# Reshaping a minibinder against a Lysinibacillus DUF4871 protein

The binder covers a largely nonpolar helix face near the N terminus of a DUF4871 domain-containing protein from Lysinibacillus, along with neighboring loops. It is a helical minibinder of 90 residues. All structures here are modeled, so every binding effect is a prediction, not a measurement.

Target sequence: MIQQDKSSKLVGEALAKEIEWKESEYFTSKNLSMIGEPQLLGFSHSKDEKIFARKTGKYGWHFWGNRVKTGEILSIKRTHQLTNKEIELVTDAKLLGPNSGADNHAPTNMTFPEGGMWKLDAYTDGRLIGSVYVKVEN

Starting binder: SEEEELEQESIEEDAKYSSKFRLAALKEFHKLYQKSKTMQRIAAQYVNGKISYREAQNKLKAAMRALGVTDERIIKVAVNIAVRIMRRLQ

Structure prediction before any mutation:
């Protein structure tokens, strides 16, 4: 029963985690509003704004620390809560260096196909840097 | 693979419902799961490779019906999402 108890507990925890996805933190860097993880990564967005499904928005991704270098290629993998379908947005955007208090940045255009919670995993040169959770409105 | 095809089919089925409905279905599944040794056993069997993806779906639907859930839309969507989550634990 030890193996069954462990597996059933892991399932219960995974179900709860899926239900409890929450927006990442809003923060400010040199007067630019961002959502993400302070001192690691985020993209330009204000809590007073909404992200709407099927509308393309321009979002500046920003990175802090020495793990990310100018010229690296940014890509964003988007995962929709509940379906767990992954939609990869491969950008040819190279990181452009410092901006708004961040050590590196790149502009992106993103369009979300439906509302709900989305996890955005940011990769630079294939390395996962971090994740941002965002709420998308219908 | 057969599991990949079943998973993709389940995603397409769920897309017919709103995000709010899908979340409510999963919450109902989770509520029952916490109290049901039968559902817990079925999930463990699937995660441990003892039963197939389709067997897990069918047994969990039957378990929800036995616990009194009557809305087949809730049952289908809840089980689709839950088994996709379980598959990621393998």

Each variant is built on the reference, the best design so far, and compared with it. Residues belong to the binder unless assigned to the target.

## 1. p.Ala15Leu, p.Tyr33Ile, p.Lys50Arg

Tyr33 hydrogen-bonds to the backbone of target Ser8 and lies against target Val11, Gly12 and Leu15. Ala15 and Lys50 make no lasting contact. Carrying these substitutions, the binder is predicted to attach more firmly, and it becomes the reference.

Ile33 only grazes the helix, while binder Leu15 reaches target Thr83 and Glu114. This added packing may outweigh the lost tyrosine contacts, but no substitution is tested alone.

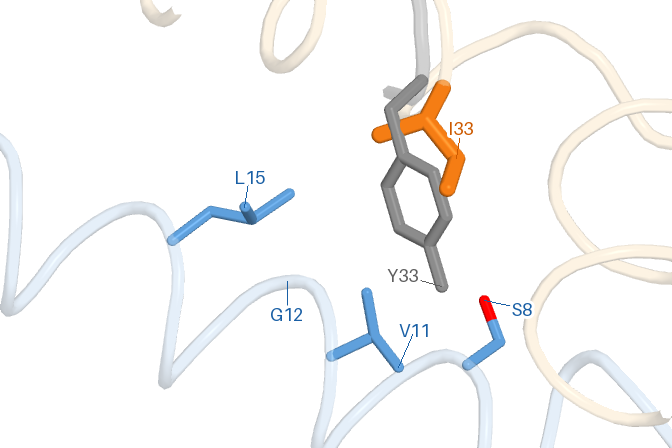
Substitution p.Tyr33Ile, old side chain gray and new orange, with target Ser8, Val11, Gly12 and Leu15 in blue. Dashes in these pictures mark polar contacts in a single prediction; a bond that most other predictions lack is treated as absent in the text.

## 2. p.Leu23Arg, p.Arg41Lys, p.Ile85Ala

Leu23 rests on target Ile19 and Leu82, and Ile85 on target Ala14, Leu15 and Glu18; Arg41 has no steady partner. According to the prediction, these changes make the binder far worse at holding the target.

The binder shifts, Arg23 bonds to the backbone of target Ile19, and Ala85 scarcely reaches the helix. Losing two large hydrophobic side chains probably costs more than that hydrogen bond repays.

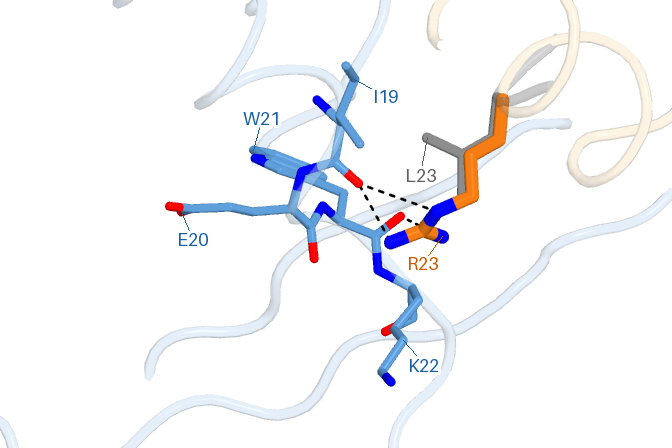
p.Leu23Arg near target Ile19 and Lys22, with the old binder overlaid on the new pose.

## 3. p.Leu23Ser, p.His30Phe, p.Ala44His

Leu23 touches target Ile19 and Leu82, and Ala44 brushes target Ser7. His30 covers target Leu15, Ala16 and Ile19 and bonds to the backbone of target Gly12. The predicted effect on binding is strongly negative.

The binder cannot be placed reliably, so no contacts are available to explain the loss.

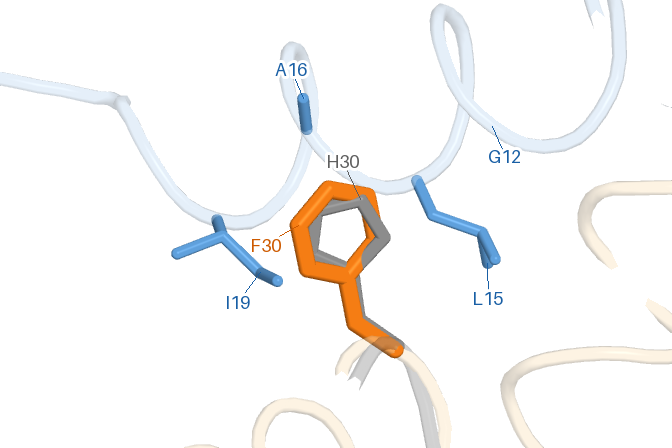
p.His30Phe overlaid on the earlier pose, beside target Gly12, Leu15, Ala16 and Ile19.

## 4. p.Leu26Val, p.His30Ile, p.Asn48Trp

Leu26 meets target Glu18 and Ile19, while His30 and Asn48 hydrogen-bond to target Gly12 and Ser7, respectively. Modeled against the target, this variant shows a loss in affinity.

In a shifted pose, Val26 no longer reaches target Glu18. Ile30 and Trp48 still touch the target, but without either hydrogen bond. Any of these losses could contribute.

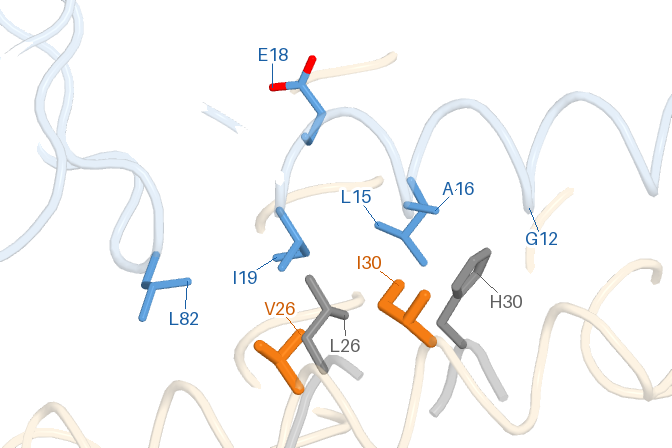
p.His30Ile and p.Leu26Val near target Gly12, Leu15, Glu18 and Ile19.

## 5. p.Leu26Ser

Leu26, lying against target Glu18 and Ile19, now changes alone. Carrying serine, the binder is expected to attach less firmly.

Ser26 merely skims target Ile19 and Leu82, and the binder moves. A small polar side chain seems a poor cover for this nonpolar patch.

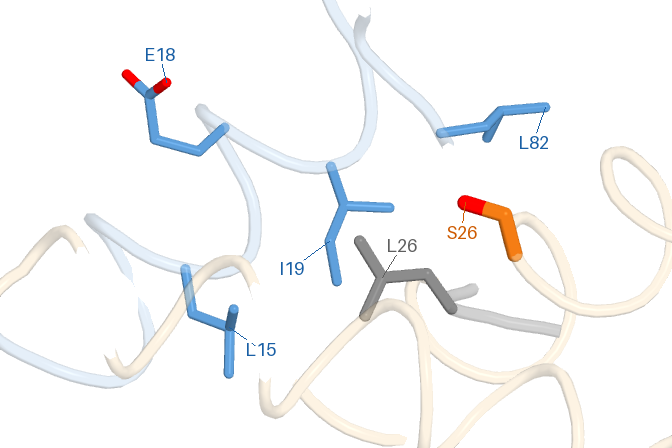
p.Leu26Ser with target Leu15, Glu18, Ile19 and Leu82.

## 6. p.Ser19Leu, p.Val47Met, p.Arg88Asn, p.Leu89Met

Ser19 and Arg88 hydrogen-bond to target Gly115 and Asn84, respectively. Val47 grazes target Ser7 and Val11, and Leu89 covers target Leu10, Val11 and Ala14. The prediction leaves the binder about as good at holding the target.

Both bonds disappear, but Met47 settles on target Val11 and Met89 keeps leucine's partners. Gains and losses may cancel; the reference stays.

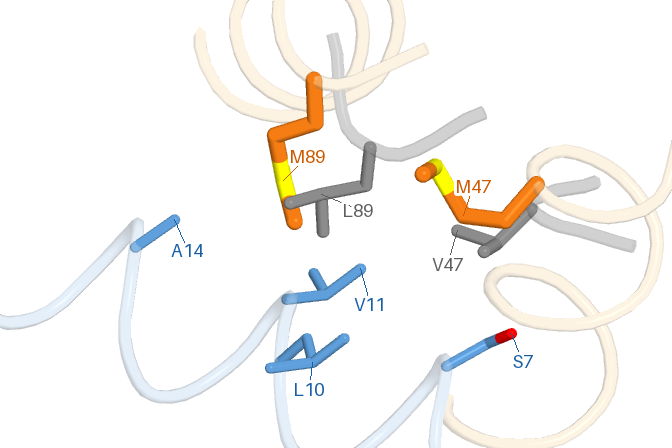
p.Leu89Met and p.Val47Met with target Ser7, Leu10, Val11 and Ala14.

## 7. p.Gln34Lys, p.Arg41Lys, p.Ser52Gly

None of the original residues touches the target consistently. The computed effect on binding is roughly neutral.

Only Lys41 finds a partner, target Gln4, which is probably too peripheral to matter.

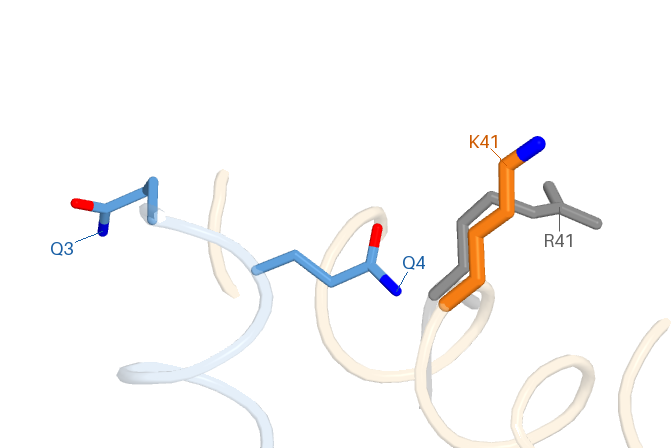
p.Arg41Lys beside target Gln3 and Gln4.

## 8. p.Ile81Asp

Ile81 sits against target Leu82. The variant shows a predicted loss in affinity.

Asp81 still touches that leucine, but Leu23 loses it. Pressing a carboxylate against a hydrocarbon side chain likely strips away water without supplying a polar partner.

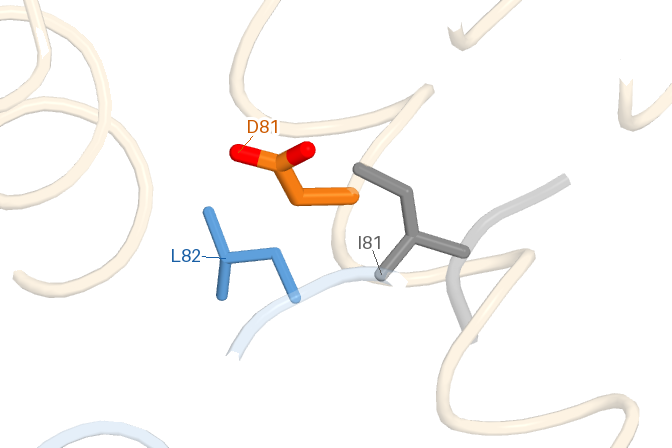
p.Ile81Asp beside target Leu82.

## 9. p.Arg22Tyr, p.Ala82Met, p.Leu89Tyr

Arg22 contacts target Thr83, Ala82 brushes target Leu15, and Leu89 covers target Leu10, Val11 and Ala14. With these substitutions, the binder is predicted to attach far less firmly.

The pose changes: Tyr22 meets target Leu82, Met82 meets target Leu15 and Ile19, and Tyr89 leaves target Leu10 and Val11 to bond with target Glu18. The new side chains may not fit the previous arrangement.

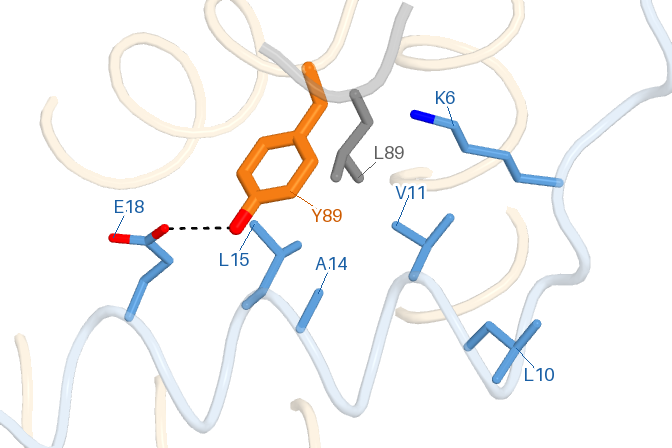
p.Leu89Tyr with target Leu10, Val11, Ala14 and Glu18.

## 10. p.Ser19Asn, p.Arg22Phe, p.His30Tyr, p.Ala44Leu

Ser19 and His30 bond to the target backbone at Gly115 and Gly12, respectively. Arg22 touches target Thr83, and Ala44 grazes target Ser7. According to the prediction, this set makes the binder much worse at holding the target.

Each new side chain finds a contact, but both backbone bonds vanish, as does the bond from Asn48 to target Ser7. Leu23 also releases target Ile19 and Leu82. The new packing apparently cannot compensate.

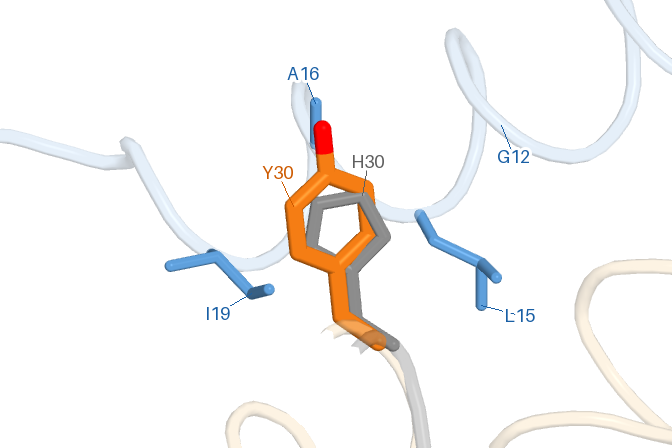
p.His30Tyr with target Gly12, Leu15, Ala16 and Ile19.

## 11. p.Arg41Leu

Arg41 has no persistent target contact. The modeled effect on binding is essentially neutral.

Leu41 only brushes target Gln4, suggesting that charge matters little here.

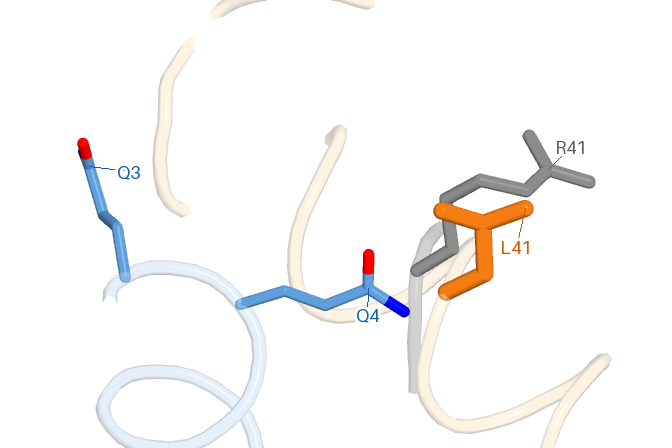
p.Arg41Leu beside target Gln3 and Gln4.

## 12. p.Glu7Val

Glu7, in the first helix, makes no steady contact with the target. This variant shows a computed gain in affinity and becomes the reference.

Val7 makes none either, so direct contacts do not explain the gain.

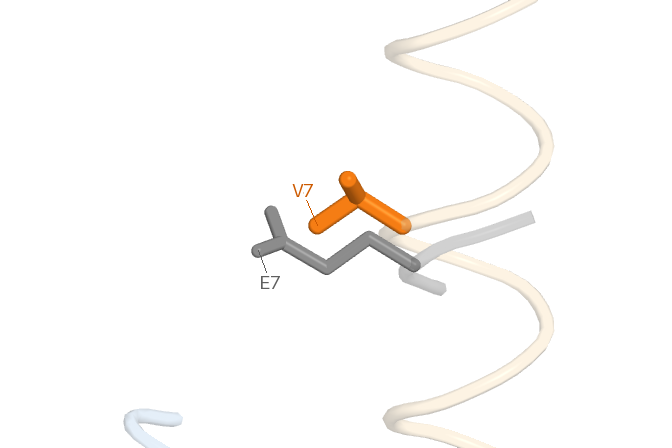
p.Glu7Val, with no target residue close enough to draw.

## 13. p.Glu5Ala

Nearby Glu5 also lacks a target partner. Carrying alanine, the binder is expected to attach with about equal firmness.

Ala5 stays clear of the target too. Removing a negative charge from this helix does not seem sufficient for a gain.

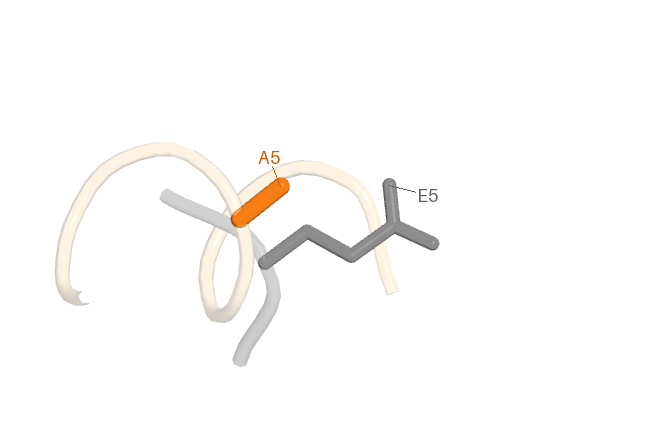
p.Glu5Ala, with no target residue within drawing range.

## 14. p.Ser19Gly

Ser19 hydrogen-bonds to the backbone of target Gly115. In the prediction, glycine makes the binder worse at holding the target.

Gly19 loses the bond and just skims target Leu82. Variant 6 tolerates losing that bond amid other changes, so glycine's tendency to loosen helices may contribute.

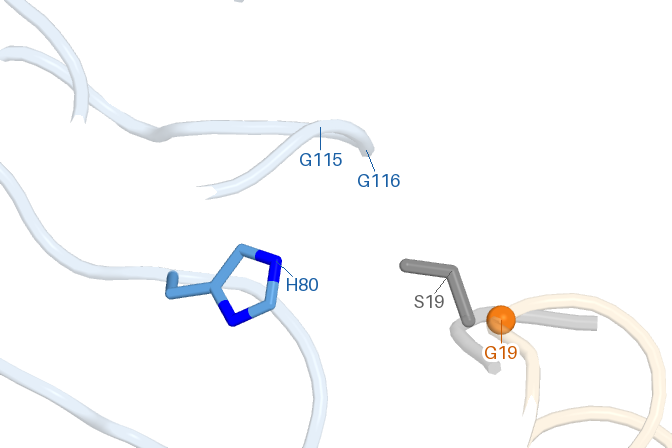
p.Ser19Gly with target His80, Gly115 and Gly116.

## 15. p.Leu26Met

In the current reference, Leu26 rests on target Ile19. The predicted effect on binding is negative.

Met26 keeps that contact, but the pose shifts and binder Leu15 and Ser19 lose their target partners. Together with the valine and serine variants, this suggests that leucine's shape matters beyond its hydrophobicity.

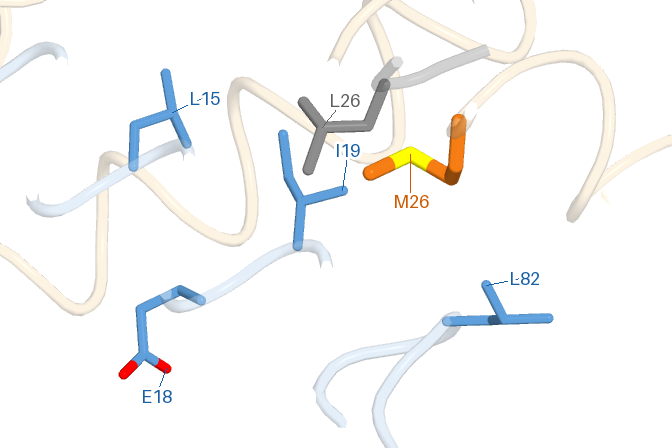
p.Leu26Met with target Leu15, Glu18, Ile19 and Leu82.

## 16. p.Ile11Glu, p.Lys37Tyr, p.Arg41Ser, p.Ala43Tyr

Ile11 grazes target Thr83, and Lys37 grazes target Gln4, which Arg41 now contacts. Ala43 sits on target Val11. Modeled against the target, the variant shows a large loss in affinity.

Glu11 gains a salt bridge to target Lys85, Tyr43 spans target Val11 and Leu15, and Tyr37 and Ser41 make only glancing contact. The binder shifts, perhaps because tyrosine needs more room than position 43 offers.

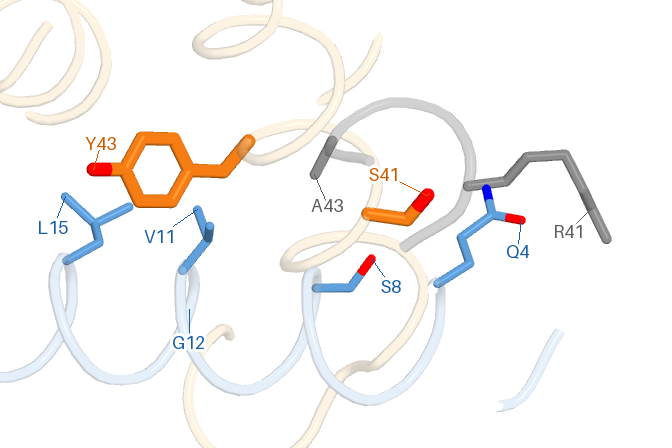
p.Ala43Tyr and p.Arg41Ser with target Gln4, Ser8, Val11 and Leu15.

## 17. p.Lys27Thr

Lys27 leans on target Ile19. Carrying threonine, the binder is predicted to attach about as firmly.

Thr27 hardly reaches that isoleucine, which neighboring binder residues probably cover well enough.

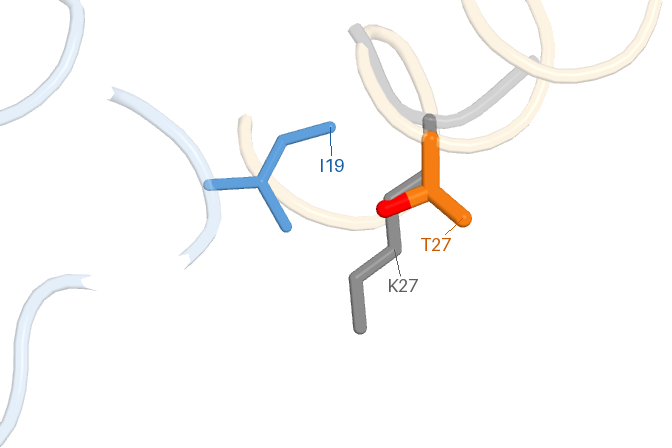
p.Lys27Thr beside target Ile19.

## 18. p.Glu5Ala, p.Gln34Leu, p.Asn58Asp, p.Ile85Thr

Ile85 covers target Ala14, Leu15 and Glu18; the other three have no steady partners. According to the prediction, these substitutions make the binder better at holding the target, and it becomes the reference.

Leu34 reaches target Ala16, while Thr85 lies against target Leu15, Glu18 and Ile19 and hydrogen-bonds to target Asn84. Ala5 and Asp58 stay off the interface. The binder shifts, giving up contacts at its Leu15 and Ser19 as Arg22, Leu26 and Phe29 gain new ones. Threonine's methyl and hydroxyl groups may suit this partly polar site, though its contribution is not isolated.

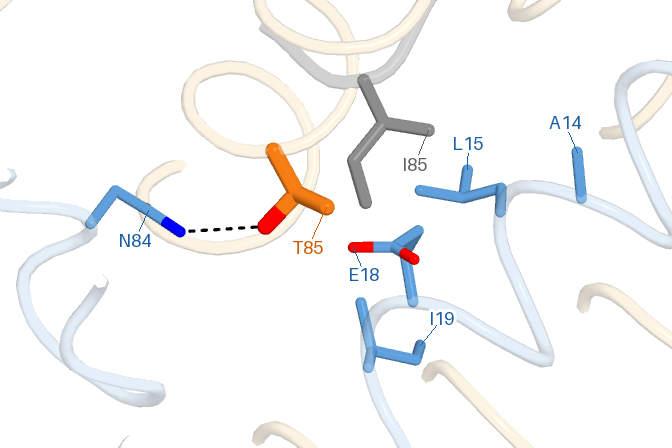
p.Ile85Thr with target Ala14, Leu15, Glu18, Ile19 and Asn84.

## The resulting design

Variant 18 is the best overall and also carries the substitutions of variants 1 and 12. It is predicted to bind far better than the starting design, with a confidently modeled interface.

Final binder: SEEEALVQESIEEDLKYSSKFRLAALKEFHKLILKSKTMQRIAAQYVNGRISYREAQDKLKAAMRALGVTDERIIKVAVNIAVRTMRRLQ

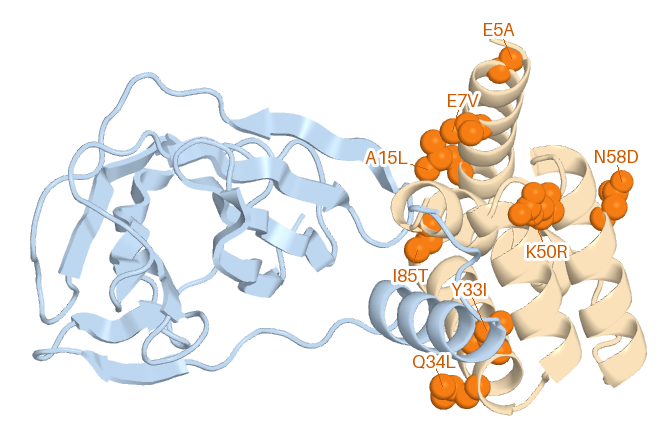
The final complex, target pale blue and binder pale orange, with side chains that differ from the start as orange spheres.

## What this target wants

The predictions favor closely fitted, mostly nonpolar cover for the target helix at Val11, Leu15, Ala16 and Ile19. The binder supplies it through Leu26, Phe29, His30, Ile33, Leu34, Val47 and Leu89, while its Leu23 and Ile81 cover target Leu82. Single substitutions give the clearest support for leucine at 26 and for isoleucine over aspartate at 81.

Polar side chains line the edges of the final model. His30 hydrogen-bonds to target Glu20, Thr85 to target Asn84, and Arg84 to the target backbone at Leu82 and Thr83. Arg50 and Arg88 form salt bridges with target Asp5 and Glu18, respectively. Binder positions 5, 27 and 41 appear tolerant.

The predictions disfavor a smaller or more flexible residue at 26, a negative charge at 81 and glycine at 19. Combined substitutions also argue, less conclusively, against polar residues at 23, replacing His30, and bulky aromatics at 43 or 89.